# Fitting an antibody Fv to the mixed polar and hydrophobic surface of ThiS

This site on the thiamine biosynthesis protein ThiS from Methanobacterium posed a problem of mixed chemistry. Isoleucines and valines lay among lysines, aspartates and exposed backbone, so a binder had to cover greasy patches without stranding polar groups. All structures and binding effects here were computed estimates that only experiments could confirm.

Target sequence: MEMKINIKGQETKDLKINSSSVKDVLQELDINSTEVVVKKDGIIIHEDHILNNEDEITVIKVVFGG

Starting Fv: VH: EVQLQQSGPELVKPGASVKISCKASGYNFLYSDANWVKQSHGKSLEWIGDILPIAEDPSYNQKFKARATLTVDKSSSTAYMELRSLTSEDSAVYYCVKVGPIRPGSPLELVWGTGTTVTVSS VL: DIVMTQSPASLAVSLGQRATISCRASKSVSSSPSEPVHWYQQKPGQPPKLLIYLNSYLQSGVPVRFSGSGSGTDFTLNIHPVEEEDVATYYCQHQDDDLTTFGSGTKLEIK

Predicted starting complex, target first:
Amino acid sequence: MEMKINIKGQETKDLKINSSSVKDVLQELDINSTEVVVKKDGIIIHEDHILNNEDEITVIKVVFGG
Amino acid sequence: EVQLQQSGPELVKPGASVKISCKASGYNFLYSDANWVKQSHGKSLEWIGDILPIAEDPSYNQKFKARATLTVDKSSSTAYMELRSLTSEDSAVYYCVKVGPIRPGSPLELVWGTGTTVTVSS
Amino acid sequence: DIVMTQSPASLAVSLGQRATISCRASKSVSSSPSEPVHWYQQKPGQPPKLLIYLNSYLQSGVPVRFSGSGSGTDFTLNIHPVEEEDVATYYCQHQDDDLTTFGSGTKLEIK
């Protein structure tokens, strides 16, 4: 599966990935899923969301306060 | 039941600023995107920007970026939109909109706020 | 940026007939599982109400006489049969990460 990943503040990356869930894609990128929120087409998607070939997602780092 | 309760109508003079509130209830405020939309008299809908409360990193329509500021108060589950340097063209109804999140097998939750009328008069 | 060109600006339809409203995107919209195009109904003095999300999914509580379809640059909202309570203004929307845009609206009336 090939897809595009925008990490906010970084260049878009084109990737080949065996996994299709958001959670597994984040793990392959060494991104802790509790530290980010993922958007697709302007809509926040859950980590169990299934991604498809040529999908583009944006990864947004959360800010824990308090 | 998801609710987005907005602050009341504003009558302001040209050159002033306005800050509109949008108090959220019935959902996880931190992990749902808050959008702001302007509706000009009678028709036009324009996206102003959005903010994800847990990220506190707003995105803006370039048209509004110089004059708009989106913020949140996480403790009160309230989103804010400030618009500066008002002109008569800013007279409109302003909405906050909850967009998502979406899960497999579930419908998209998309809810509009009650709306805030801003009237800019000379 | 994607501009949504909505037509017609106004539409008069007899009760029980079909109303067809179209939006054309300035460039092709493609996504999975579905295109990020939404349709709204708005009555005077009310916020917009979501009818159709992601091109063709019917929102909960919306009658099945509303349907959405399309692909590429061409998207449609169909209302069949048209009923009196359908008098309203309808908007399409393209949802996007960077810039969300709306059609200019179609006012539906009963003739």

H: and L: mark the binder's heavy and light chains, and unprefixed residues are the target's. Numbering is sequential along each chain. Every round tested a substitution on the working design, meaning the best one so far.

## Round 1: H:I102D

Per the model, H:I102D probably impaired recognition severely. This CDR-H3 isoleucine had packed against I43 and I45 while its backbone hydrogen-bonded to I44 and H46. The aspartate variant had no reliable docking arrangement, plausibly because a carboxylate is costly to bury against hydrophobic side chains.

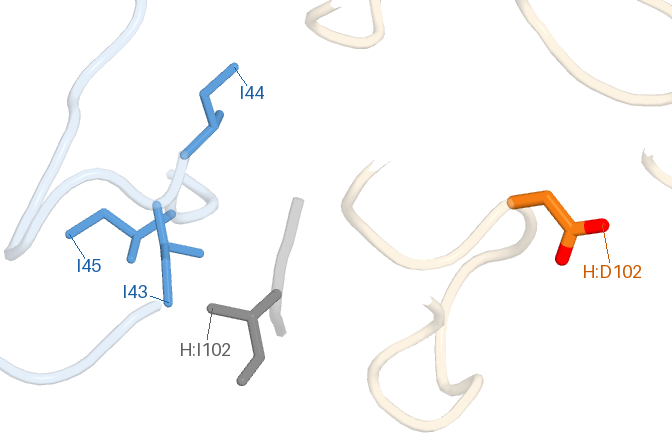
H:I102D overlaid on the earlier pose near I43, I44 and I45, with the old side chain gray, the new one orange and target residues blue. The close-ups each come from a single predicted structure, whose polar contacts are dashed; the text follows the consensus of the predictions, so the two can differ.

## Round 2: L:D97L

Carrying L:D97L, the modelled complex appeared less stable than the working design. The CDR-L3 aspartate had hydrogen-bonded to T58 and the backbone of G42. Leucine lay against K39, K40 and E56 instead, and packing among those charged residues apparently did not replace what was lost.

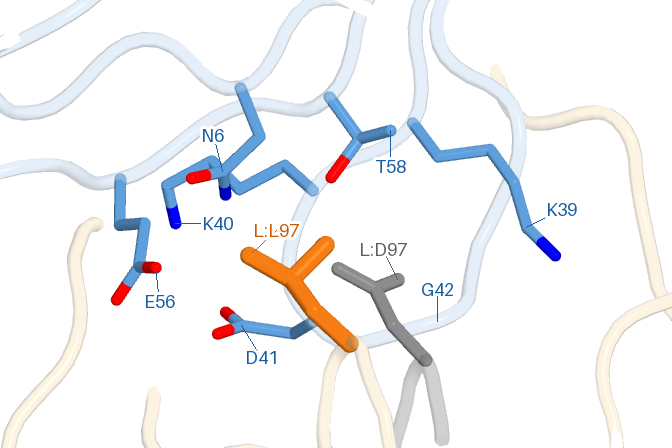
L:D97L with K39, K40, G42, E56 and T58.

## Round 3: H:P107W

With H:P107W, the binder was predicted to bind far less readily. The proline made no consistent target contact, yet the tryptophan variant could not be placed reliably. That suggested an indirect effect on the shape of CDR-H3.

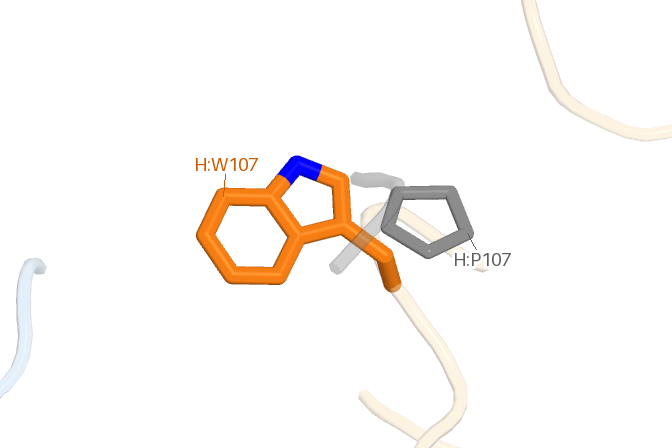
H:P107W overlaid on the earlier pose, with no target residue near enough to draw.

## Round 4: L:D97F

The model suggested that L:D97F weakened recognition. Phenylalanine gave up the aspartate's hydrogen bonds to G42 and T58 and rested only against E56. Like leucine, it left T58 for a charged neighbor, probably a poor partner for a nonpolar ring.

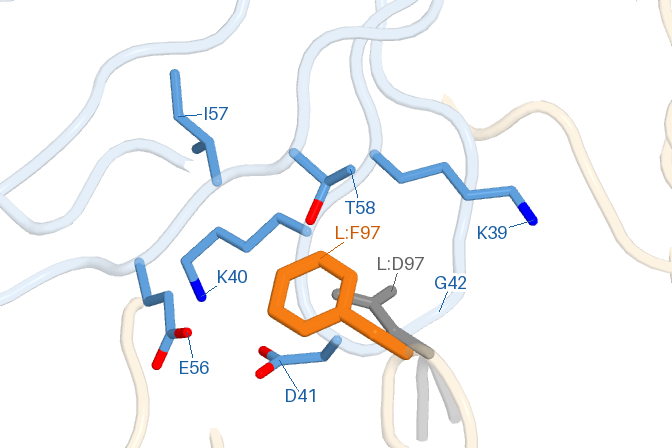
L:D97F with G42, E56 and T58.

## Round 5: L:D96G

With L:D96G, the computed complex looked about as stable as the working design, which was retained. Aspartate and glycine alike only grazed D41 and G42. Next door, L:D97 traded its hydrogen bond to T58 for one to the D41 backbone and approached the like charges of D41 and E56, while L:Q95 lost its packing on G42. These shifts may have roughly cancelled.

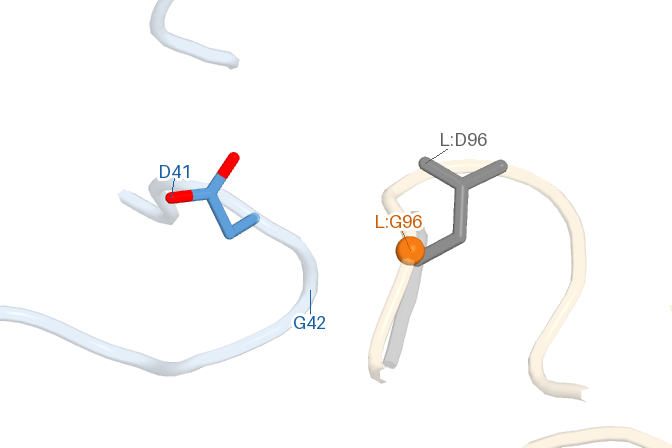
L:D96G beside D41 and G42.

## Round 6: H:D50E

Given H:D50E, the binder was expected to bind much as before. The longer CDR-H2 acid preserved the salt bridge to K39, although H:L52 lost contact with I44. A flexible lysine could presumably accommodate either reach. The working design kept its aspartate.

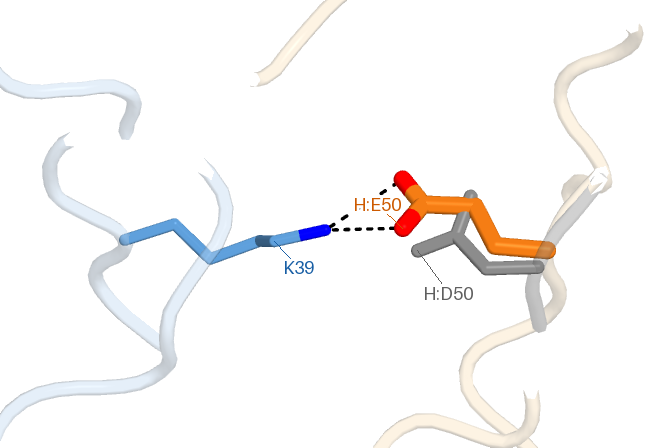
H:D50E beside K39.

## Round 7: H:L52I

Per the model, H:L52I probably enhanced recognition, and it joined the working design. The CDR-H2 leucine had packed on V37 and I44, whereas isoleucine packed on K39 and I44. Branching closer to the backbone may have fitted the same hydrophobic bulk more snugly against the lysine's hydrocarbon stem.

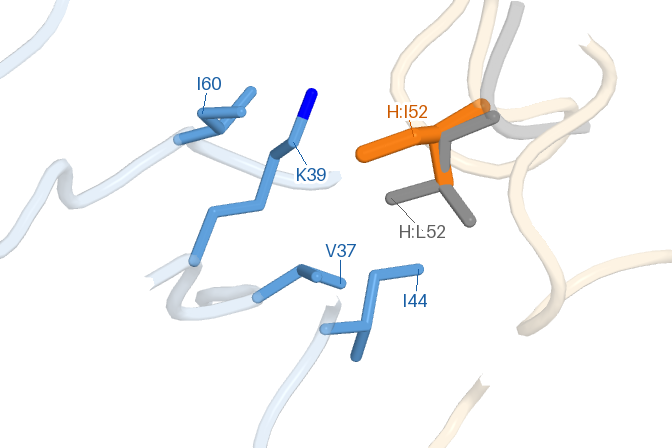
H:L52I with V37, K39, I44 and I60.

## Round 8: H:P107W

Carrying H:P107W, now alongside H:I52, the predicted complex appeared far less stable than the working design. Neither proline nor tryptophan touched the target consistently, but the binder shifted its position. Direct contacts did not explain the loss, so loop shape remained the likely cause.

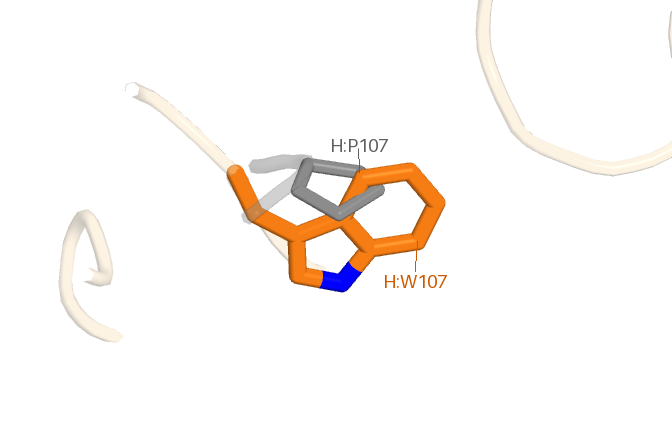
H:P107W, with no target residue within drawing range.

## Round 9: L:P36S

With L:P36S, the binder was predicted to bind less readily. The CDR-L1 proline had packed against D41, which serine only brushed. A new hydrogen bond from L:D97 to the D41 backbone did not compensate. The ring probably supplied both a close fit and loop rigidity.

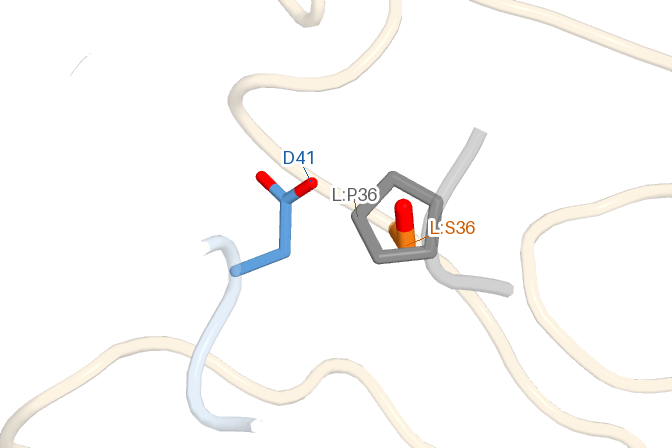
L:P36S beside D41.

## Round 10: H:D33P

According to the model, H:D33P probably damaged recognition badly. This CDR-H1 aspartate had formed a salt bridge with K39 and packed on I44, and no dependable complex emerged without it. Proline removed the charge and restricted the backbone, and either change could have mattered.

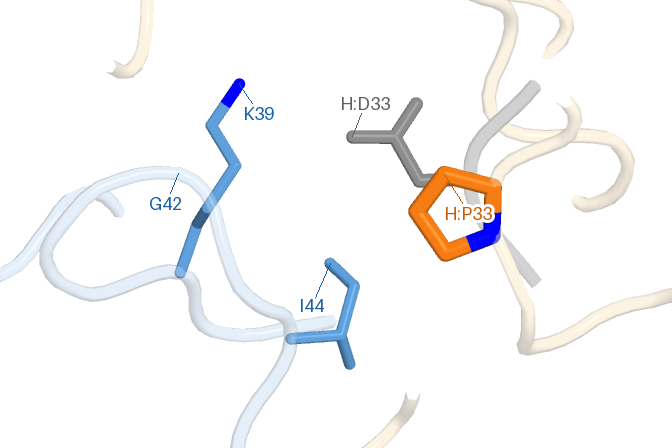
H:D33P with K39, G42 and I44.

## Round 11: L:P36L

Bearing L:P36L, the modelled complex seemed far less stable than the working design. Leucine still packed on D41, and L:Q95 gained a hydrogen bond to the G42 backbone. However, H:L108 came off I43 and L:D97 lost its hydrogen bond to T58. Taken with the serine result, this suggested that proline's compact, rigid shape mattered more than merely touching D41.

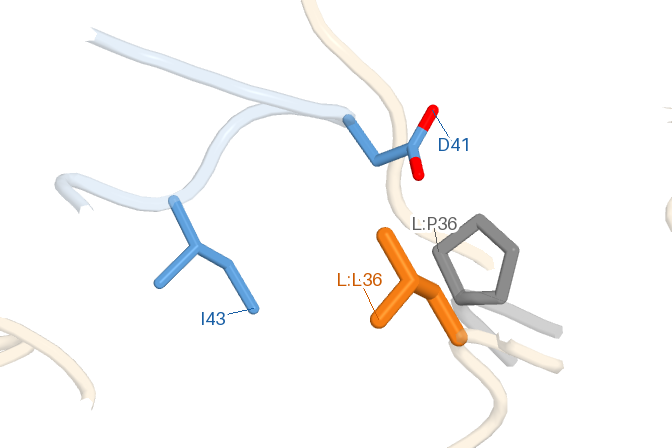
L:P36L with D41 and I43.

## Round 12: H:A55F

After H:A55F, the binder was expected to bind far less readily. The CDR-H2 alanine had only skimmed the stretch from I60 to V63, and the phenylalanine variant found no trustworthy placement. There was probably no room for a ring beside the backbone pairing of H:I54 with V63.

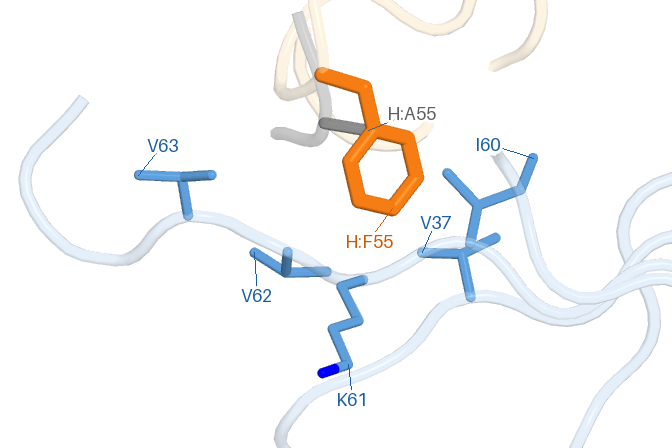
H:A55F with V37, I60, K61, V62 and V63.

## Round 13: L:D97I

Per the model, L:D97I probably left recognition intact, and the working design stayed unchanged. Isoleucine gave up the aspartate's hydrogen bonds to G42 and T58 but packed on T58, which leucine and phenylalanine had not. Staying against that threonine may have counted for more than charge, although the heavy chain had changed since those rounds.

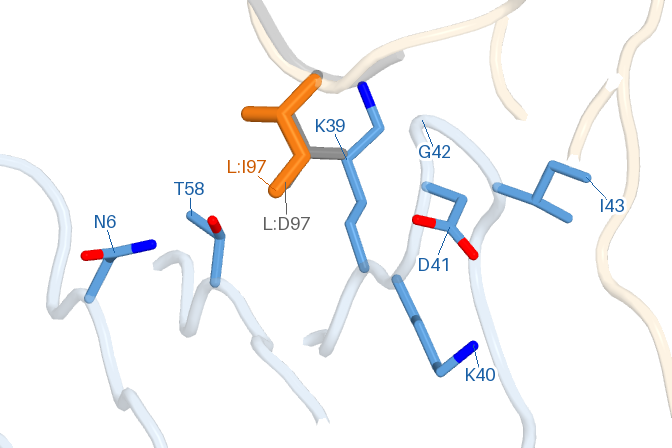
L:D97I with K39, G42 and T58.

## Round 14: H:D33R

Carrying H:D33R, the computed complex appeared far less stable than the working design. The aspartate had paired with K39 and touched I44, while the arginine variant yielded no credible arrangement. A bulky cation facing lysine was probably repelled, and both replacements here had removed the acid.

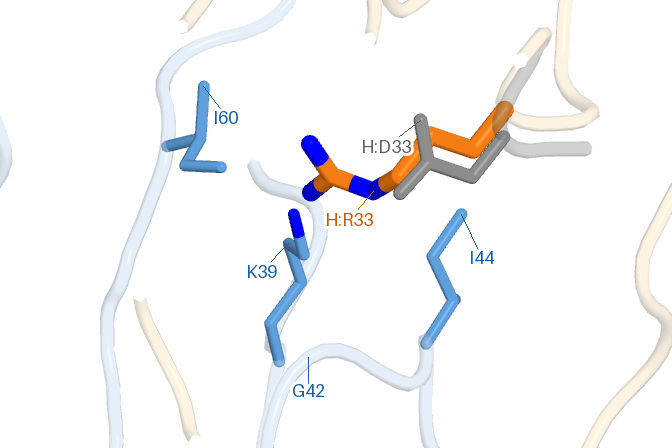
H:D33R overlaid on the earlier pose near K39, G42, I44 and I60.

## Round 15: L:Q95L

With L:Q95L, the binder was predicted to bind more readily, and the substitution was carried forward. Leucine packed on G42 and I43 just as the CDR-L3 glutamine had, probably covering that patch without the cost of burying an amide. Elsewhere, L:D97 gained a hydrogen bond to the D41 backbone, while H:I102 lost its backbone bond to H46.

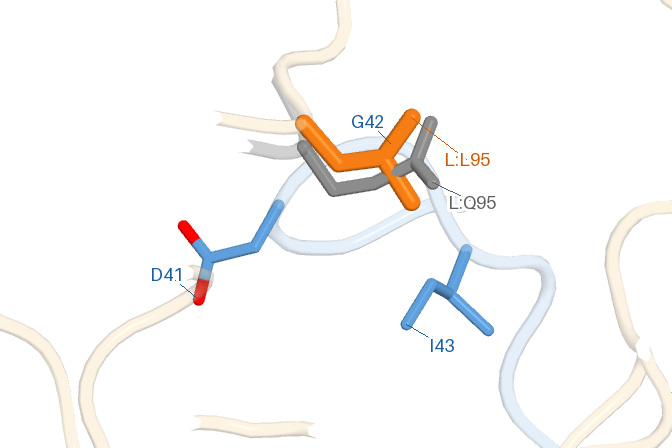
L:Q95L with D41, G42 and I43.

## Round 16: H:P101S

The model indicated that H:P101S left recognition about the same, and it was not adopted. Serine packed on I44, as this CDR-H3 proline had. H:I102 regained its packing on I45 and its backbone bond to H46. Perhaps offsetting that, H:D33 left I44, L:S32 lost its hydrogen bond to D55, and L:D96 neared the like charge of D41.

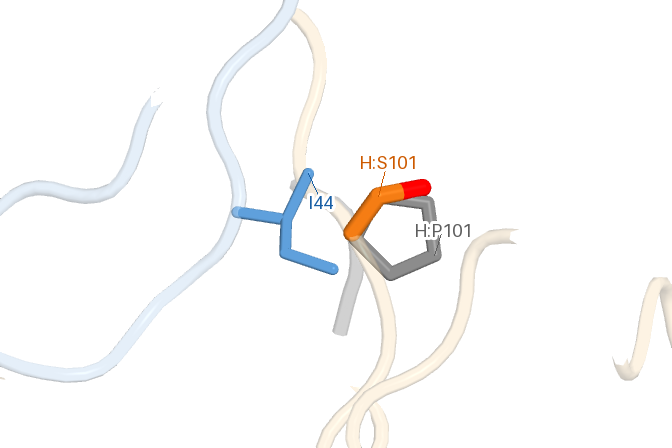
H:P101S beside I44.

## The resulting design

The best design combined H:L52I and L:Q95L. It was predicted to bind far better than the starting Fv, with a confidently modelled interface.

Final Fv: VH: EVQLQQSGPELVKPGASVKISCKASGYNFLYSDANWVKQSHGKSLEWIGDIIPIAEDPSYNQKFKARATLTVDKSSSTAYMELRSLTSEDSAVYYCVKVGPIRPGSPLELVWGTGTTVTVSS VL: DIVMTQSPASLAVSLGQRATISCRASKSVSSSPSEPVHWYQQKPGQPPKLLIYLNSYLQSGVPVRFSGSGSGTDFTLNIHPVEEEDVATYYCQHLDDDLTTFGSGTKLEIK

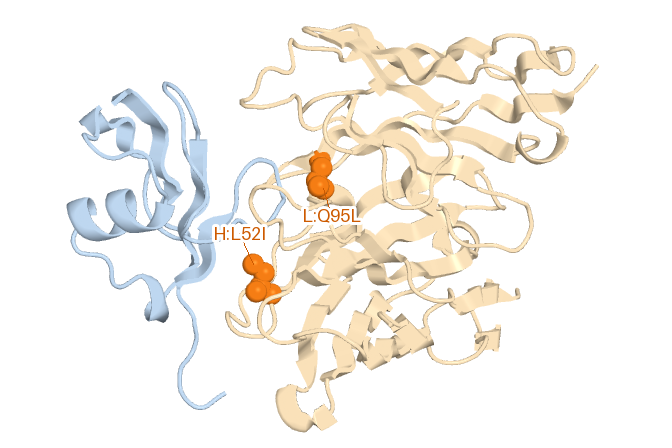
The whole final complex, with the target pale blue, the binder pale orange and the side chains that differ from the start as orange spheres.

## What this target wanted from a binder

The predictions favored hydrophobic cover over I43 and I44, supplied by H:I102, H:I52 and L:L95, with H:L108 alongside. They also favored acids facing K39: aspartate at H:33, and aspartate or glutamate at H:50. L:97 did best with aspartate or isoleucine, both of which could reach T58, while L:96 accepted glycine and H:101 accepted serine.

Other contacts in the final model went untested. H:D57 and H:S59 engaged K8, H:Y31 covered V37, H:I54 paired with the V63 backbone, and H:R103 held H46. L:S31 and L:S32 hydrogen-bonded to the loop residues K40, D41, N52 and D55.

The predictions argued against an acid at H:102, loss of the acid at H:33, leucine or phenylalanine at L:97, and aromatic bulk at H:55 or H:107. They favored keeping the prolines at L:36 and H:107, even though the latter had no lasting target contact. The predicted gains came from similarly sized hydrophobic side chains at positions already packed against the target.